Mutating a nanobody against a PemK/MazF family toxin

The target was a type II toxin-antitoxin system PemK/MazF family toxin from Nocardioidaceae.

Target sequence: MDQKAARTAATKAFKAGGMPLRKGHHRLGDPKRDDIVWYIDLRAQAAGPSAPLRFEIGCWVAALNHPEPEGGPVDCPLLLDRPVASTTPAEMGEEVGELVGLVGDLDSVAALREALAEGALGRPLVDQSLRTLLDE

Starting nanobody, numbered sequentially along the chain: EVQLVESGGGLVQPGGSLTLSCAASGSFYSILLMAWYRQAPGKKRELVAEIRNDGSTNYMDSVKGRFTISRDNAKNSVYLQMNSLRAEDTAVYYCAARIKFEGGIIERHWGQGTLVTVSS

Backbone model:
Amino acid sequence: MDQKAARTAATKAFKAGGMPLRKGHHRLGDPKRDDIVWYIDLRAQAAGPSAPLRFEIGCWVAALNHPEPEGGPVDCPLLLDRPVASTTPAEMGEEVGELVGLVGDLDSVAALREALAEGALGRPLVDQSLRTLLDE
Amino acid sequence: EVQLVESGGGLVQPGGSLTLSCAASGSFYSILLMAWYRQAPGKKRELVAEIRNDGSTNYMDSVKGRFTISRDNAKNSVYLQMNSLRAEDTAVYYCAARIKFEGGIIERHWGQGTLVTVSS
Repeated sequence: MDQKAARTAATKAFKAGGMPLRKGHHRLGDPKRDDIVWYIDLRAQAAGPSAPLRFEIGCWVAALNHPEPEGGPVDCPLLLDRPVASTTPAEMGEEVGELVGLVGDLDSVAALREALAEGALGRPLVDQSLRTLLDE
Repeated sequence: EVQLVESGGGLVQPGGSLTLSCAASGSFYSILLMAWYRQAPGKKRELVAEIRNDGSTNYMDSVKGRFTISRDNAKNSVYLQMNSLRAEDTAVYYCAARIKFEGGIIERHWGQGTLVTVSS
């Protein structure tokens, strides 16, 4: 599956799952009113149409009073990568659907804390301020 | 341990140009992103431009086509070329970086700010 086909399938699936592009990032939630907002980008490891793809996933947390993450996931206090496993557009649709379902359930600090404790998010990079909040 | 040192601010006439520079130094694993923010008196600090380690960029709408952000990864430095300056560009400009440390820790670090004044 070439990168263009992968991106087309992913964009369609994100939109169908309630994460349309907002200022260049797939967003779930609204930083002006929600406690938790998720951002997902589909990024290539290198230049070229066959470069491996990864999901870059970020969680913005209202309680930290950080600026809205204009750069998407990389600007979020929680950041993780997930390599794309899909080899077909249909597989991409399913993979994105599972990802949207995972982050969609994590809509509060309490839910986020539980997910991290259970290892549901693997080993994300975590801002010091978020780590402090989660340890409360 | 991490310092961001800015330079290049000053007084300039409308339509003029300036280049801002910022270098990161200290102990860290890597820099994920470098950025310029600005804050005018009585306004919130706002993102002007950012650049990732892979060279991809993002700009606020009002500066697109006039400002260019660039990065020298070997020097841990970021630059902002500002052209066609307007009075509304008057602000203190802050360098920022999203920095990765050992142990899965990330932080945002800020420079001290450099004043840009656009005035006749």

All structures and outcomes here were computed predictions, and binding was never measured.

1. D54S, in CDR2, weakened the modelled interaction. The binder's Asp54 had formed a salt bridge with target Arg43, whereas serine only grazed target Gln45. Losing that charge pair probably accounted for the decline, and the starting design remained the parent.

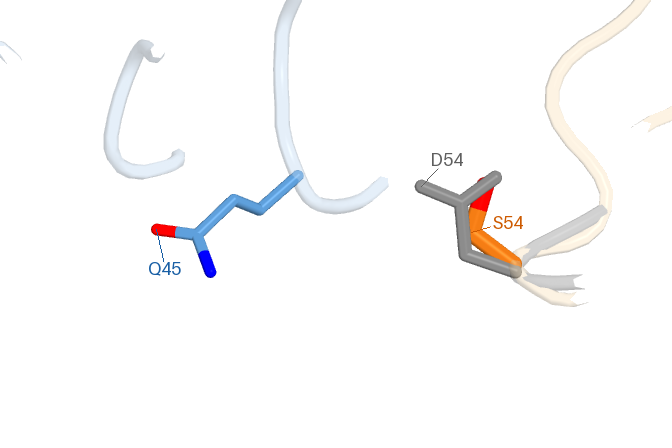
D54S near target Gln45, with the old binder laid onto the new pose, the old side chain gray, the new one orange and the target blue. These views use one predicted model apiece and draw its polar contacts as dashes; a bond that most other predictions lack is treated as absent in the text.

2. With E50R + R52V + D54R, all in CDR2, the modelled interaction became much weaker. In the parent, Glu50 lay near the like-charged target Asp75, while Arg52 paired with target Glu56 and rested against target Arg43 and Val74. The candidate could not be placed reliably, perhaps because it gave up the salt bridges of both Arg52 and Asp54.

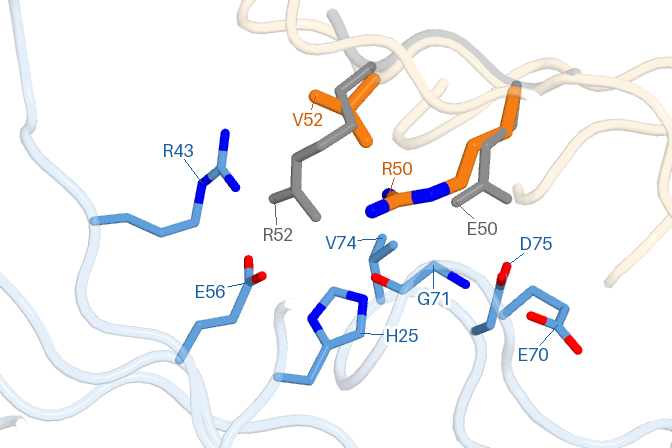
E50R and R52V laid onto the parent's pose, with target residues including Arg43, Glu56, Val74 and Asp75.

3. L33F + R52P + I106T also left the modelled interaction far weaker, with no dependable pose. Leu33 in CDR1 had touched target Val74, and Ile106 in CDR3 had lain along target Leu125, Val126 and Asp127, sharing a backbone hydrogen bond with Val126. With all three loops altered, this candidate alone could not show which mutation mattered.

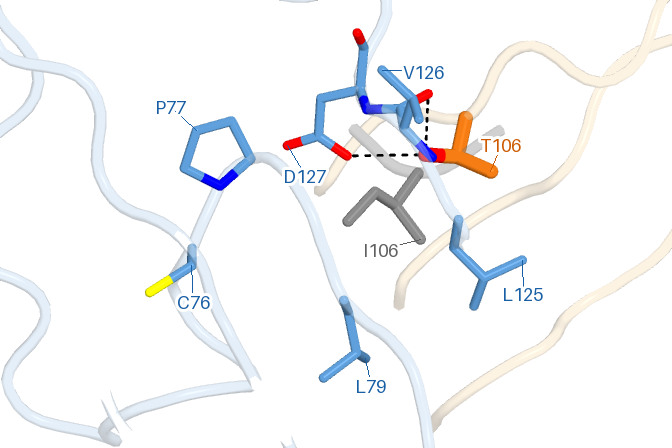
I106T beside target Leu79, Leu125, Val126 and Asp127.

4. L33F alone greatly weakened the modelled interaction, so it could have sufficed for the previous result. No trustworthy pose emerged. Phenylalanine is hydrophobic like leucine, but its rigid ring may have been too bulky for the space beside target Val74.

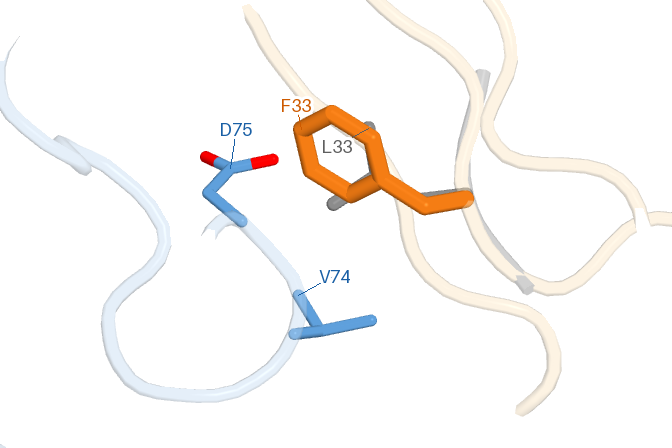
L33F laid onto the parent's pose, next to target Val74 and Asp75.

5. The modelled interaction got weaker with E107R, in CDR3. Glutamate had brushed target Asp127 and Gln128, and arginine brushed only Gln128. New contacts appeared elsewhere, including binder Leu32 against target Leu125, so the contacts did not explain the loss.

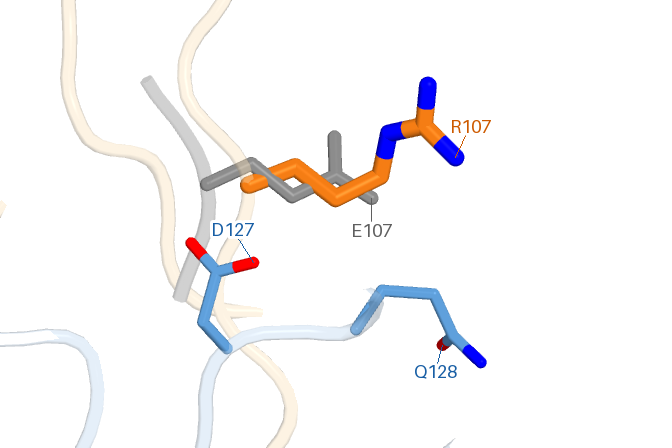
E107R near target Asp127 and Gln128.

6. R52Y made the modelled interaction much weaker and left the pose uncertain. The binder's Arg52 had sat close to the positive target Arg43 and Arg54, yet removing that apparent repulsion did not help. Its salt bridge to target Glu56 probably counted for more, or the tyrosine ring fitted poorly.

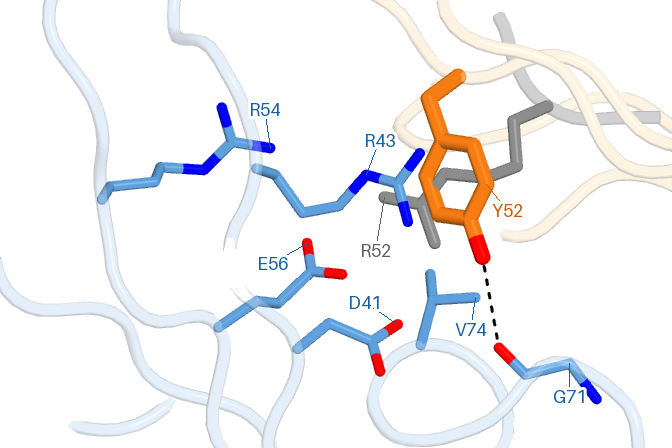
R52Y among target Arg43, Arg54, Glu56 and Val74.

7. L32Y + I106R + R108H produced a far weaker modelled interaction. In the parent, Leu32 of CDR1 leaned on target Val74 and Arg108 of CDR3 formed a salt bridge with target Asp75. Both were replaced along with the nonpolar Ile106, and without a reliable pose the effects could not be separated.

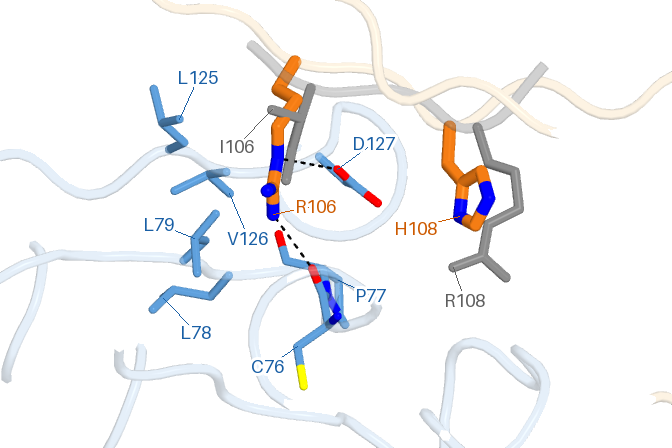
I106R and R108H, with target residues including Leu79, Leu125 and Asp127.

8. Under L33S + N58Y + I106H, the modelled interaction weakened sharply, and no convincing pose was found. Asn58 in CDR2 had held no consistent contact, but the other mutations put polar side chains where the parent had packed against target Val74 and Leu125. Lost hydrophobic packing was a plausible cause.

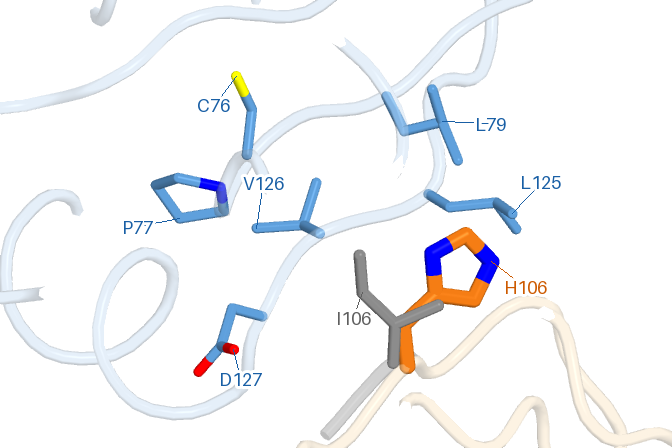
I106H laid onto the parent's pose, near target Leu79, Leu125 and Val126.

9. R108W strengthened the modelled interaction. Tryptophan traded the salt bridge with target Asp75 for packing against target His66 and Asp75. Elsewhere, binder Ile106 gained a backbone hydrogen bond with target Gln128, binder Glu107 settled against that same residue, and binder Trp110 met target Pro67. The broad ring may have helped seat CDR3, and this candidate became the parent.

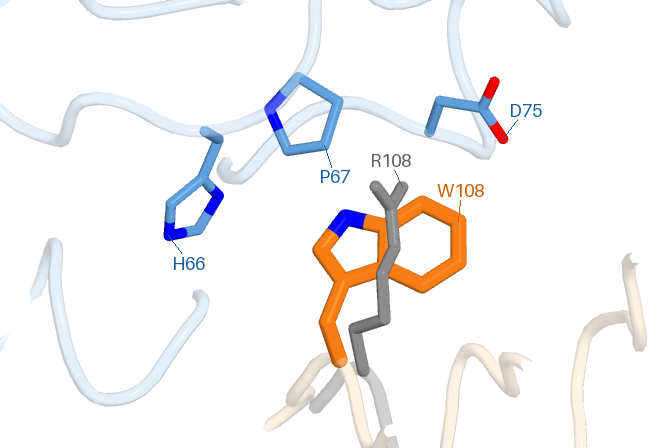
R108W with target His66, Pro67 and Asp75.

10. G103D, in CDR3, left the modelled interaction essentially unchanged and was not kept. Aspartate might have paired with target Arg131, but like glycine it made only glancing contact.

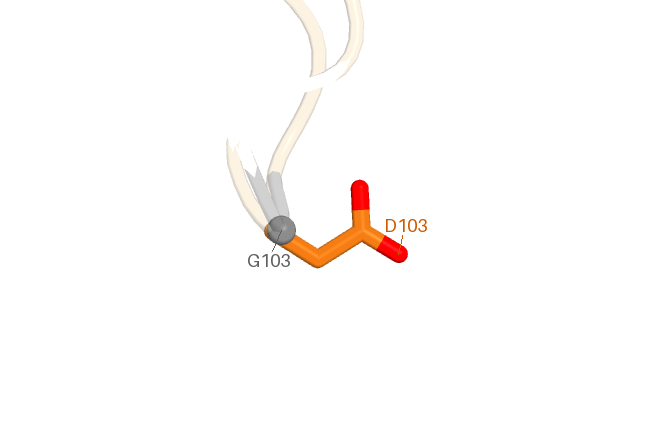
G103D, with no target residue close enough to be drawn.

11. E50K + R98W + W108K weakened the modelled interaction severely, leaving no credible pose. Arg98 in CDR3 had hydrogen-bonded to the backbone of target Val74 and Cys76 and formed a salt bridge with target Asp127. Tryptophan was unlikely to reproduce that network, although losing the binder's Trp108 or reversing its charge at position 50 may also have contributed.

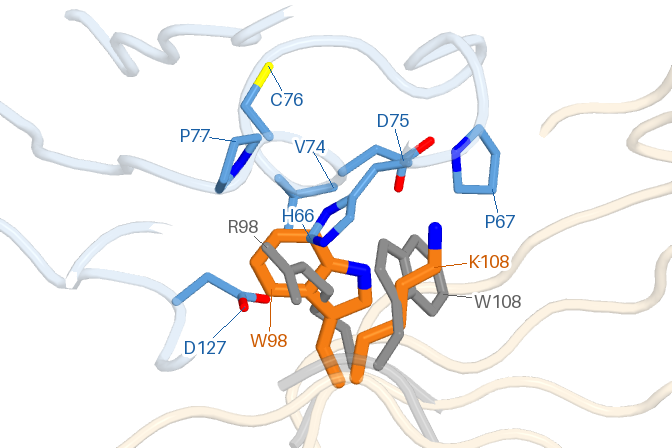
R98W and W108K laid onto the parent's pose, near target His66, Val74, Asp75, Cys76 and Asp127.

12. The modelled interaction grew stronger with L33K. Lysine preserved leucine's packing against target Val74 and added a salt bridge to target Asp75, its slender chain apparently fitting where phenylalanine had not. The new charge pair seemed to outweigh contacts lost elsewhere, including binder Trp108 against target His66. This candidate, carrying L33K + R108W, became the parent.

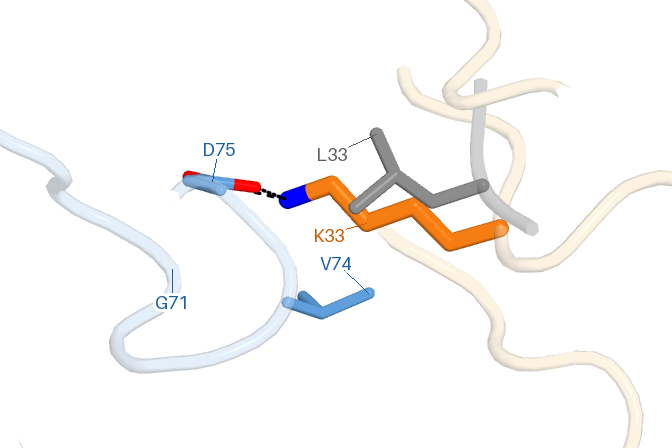
L33K beside target Gly71, Val74 and Asp75.

13. S56D, in CDR2, made no real difference to the modelled interaction and was dropped. A hydrogen bond to target Arg43 became a salt bridge, which perhaps added little because binder Asp54 already paired with that arginine.

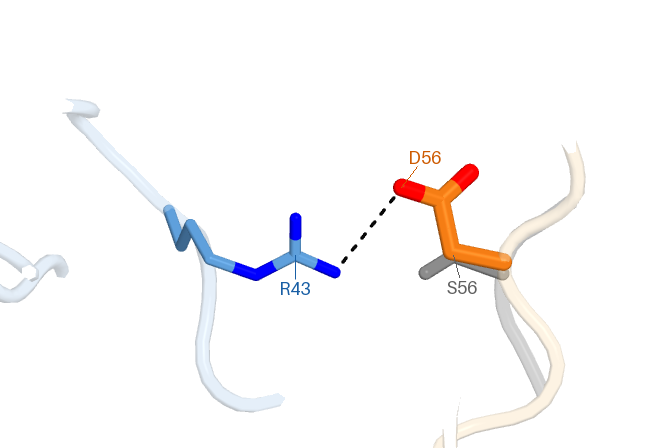
S56D next to target Arg43.

14. After E107K, the modelled interaction held steady, and the parent was retained. Lysine rested against target Gln128 more fully than glutamate had, but the backbone of binder Gly103 lost a hydrogen bond to target Arg131. The two changes may have cancelled.

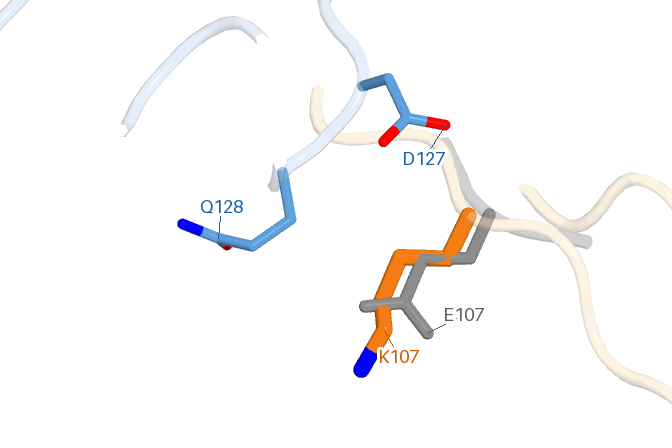
E107K near target Asp127 and Gln128.

15. I106R on its own gave a much weaker modelled interaction. Arginine abandoned isoleucine's packing along target Leu125 to Asp127 and its backbone bond to Val126. It reached instead for target Asp127 and the backbone of Val74 and Cys76, the partners of binder Arg98, while also contacting target Leu79 and Gln128. The pose shifted, and binder Leu32 and Lys33 lost their packing on Val74. The new polar contacts apparently could not repay that disruption.

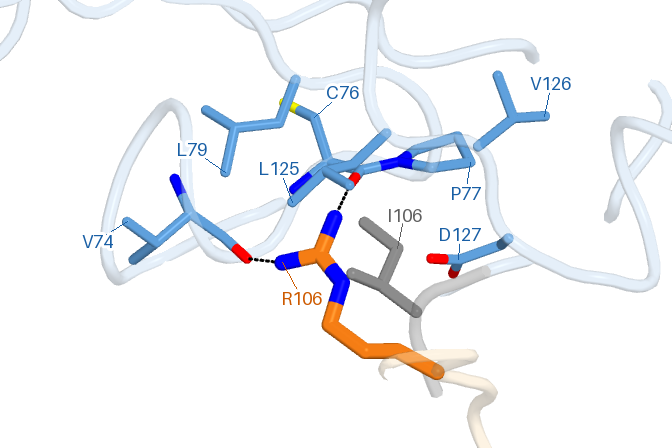
I106R among target Val74, Cys76, Leu79, Leu125 and Asp127.

16. I105V, in CDR3, neither strengthened nor weakened the modelled interaction appreciably and was not carried forward. Isoleucine had lain against target Gln128 and Arg131, which the shorter valine only skimmed, suggesting that this packing contributed little.

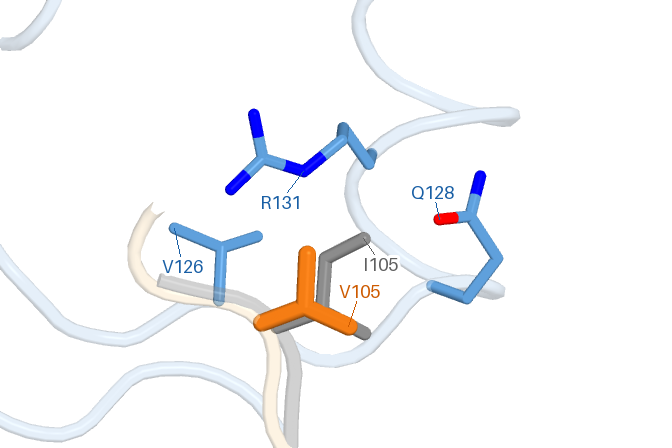
I105V near target Val126, Gln128 and Arg131.

17. N53D + G104N + I106L made the modelled interaction stronger and became the parent. In CDR3, Asn104 kept glycine's backbone bond to target Val126, and added packing on target Leu125 and a backbone hydrogen bond to target Arg131. Leu106 kept the Leu125 contact and its own backbone bond to Val126, while packing against target Leu79 in place of Val126 and Asp127. Position 53 in CDR2 had no stable contact before or after. A closer CDR3 fit seemed the likeliest cause, but none of these mutations was tested alone.

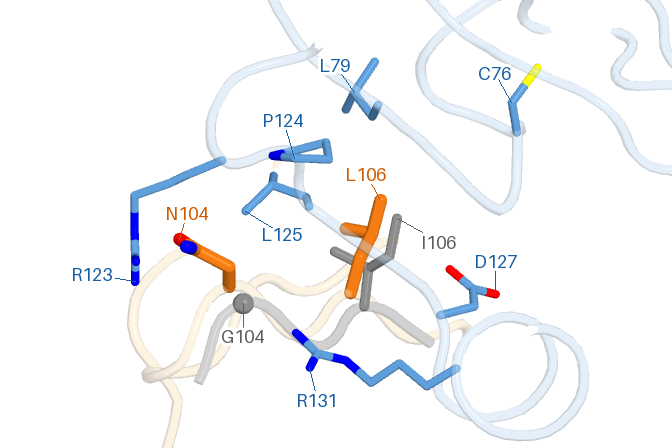
I106L and G104N, with target residues including Leu79, Leu125 and Arg131.

18. The reversion W108R left the modelled interaction about the same, so tryptophan stayed. Packing on target Asp75 gave way to the original salt bridge. Tryptophan's earlier advantage may have depended on context, since its contact with target His66 had gone and binder Lys33 now paired with Asp75.

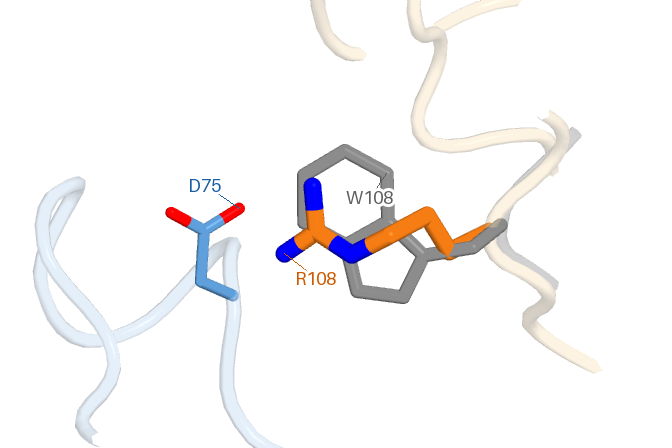
W108R beside target Asp75.

The best design was candidate 17, which carried L33K + N53D + G104N + I106L + R108W. Its modelled interaction was far stronger than that of the starting nanobody, and its interface was predicted with confidence.

Final sequence: EVQLVESGGGLVQPGGSLTLSCAASGSFYSILKMAWYRQAPGKKRELVAEIRDDGSTNYMDSVKGRFTISRDNAKNSVYLQMNSLRAEDTAVYYCAARIKFEGNILEWHWGQGTLVTVSS

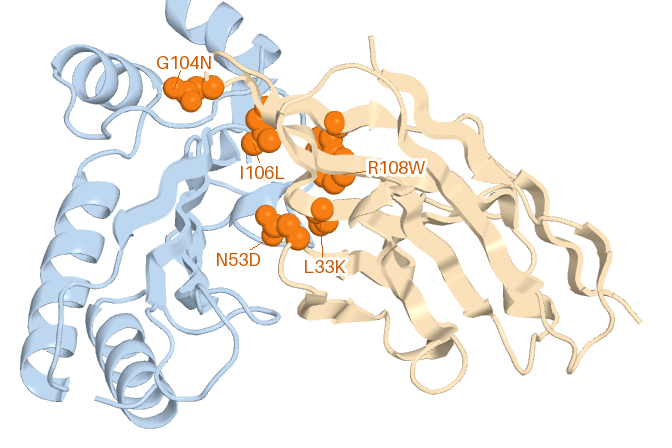
The final complex, with the target pale blue, the binder pale orange and the side chains that differ from the start as orange spheres.

Around target Val74 and Asp75, the predictions favored nonpolar packing combined with positive charge. The binder supplied Leu32 against Val74, a flexible Lys33 paired with Asp75, and Arg98 linking the target backbone there to target Asp127. In the final setting, either tryptophan or arginine served at binder position 108. Along target Leu125 and Val126, they favored backbone hydrogen bonds from binder positions 104 and 106, with an aliphatic side chain at 106. In CDR2, they favored keeping Arg52 for target Glu56 and Asp54 for target Arg43.

The predictions disfavored phenylalanine at binder position 33, tyrosine at 52, serine at 54, and arginine at 106 or 107, while added negative charge at 56 or 103 brought no gain.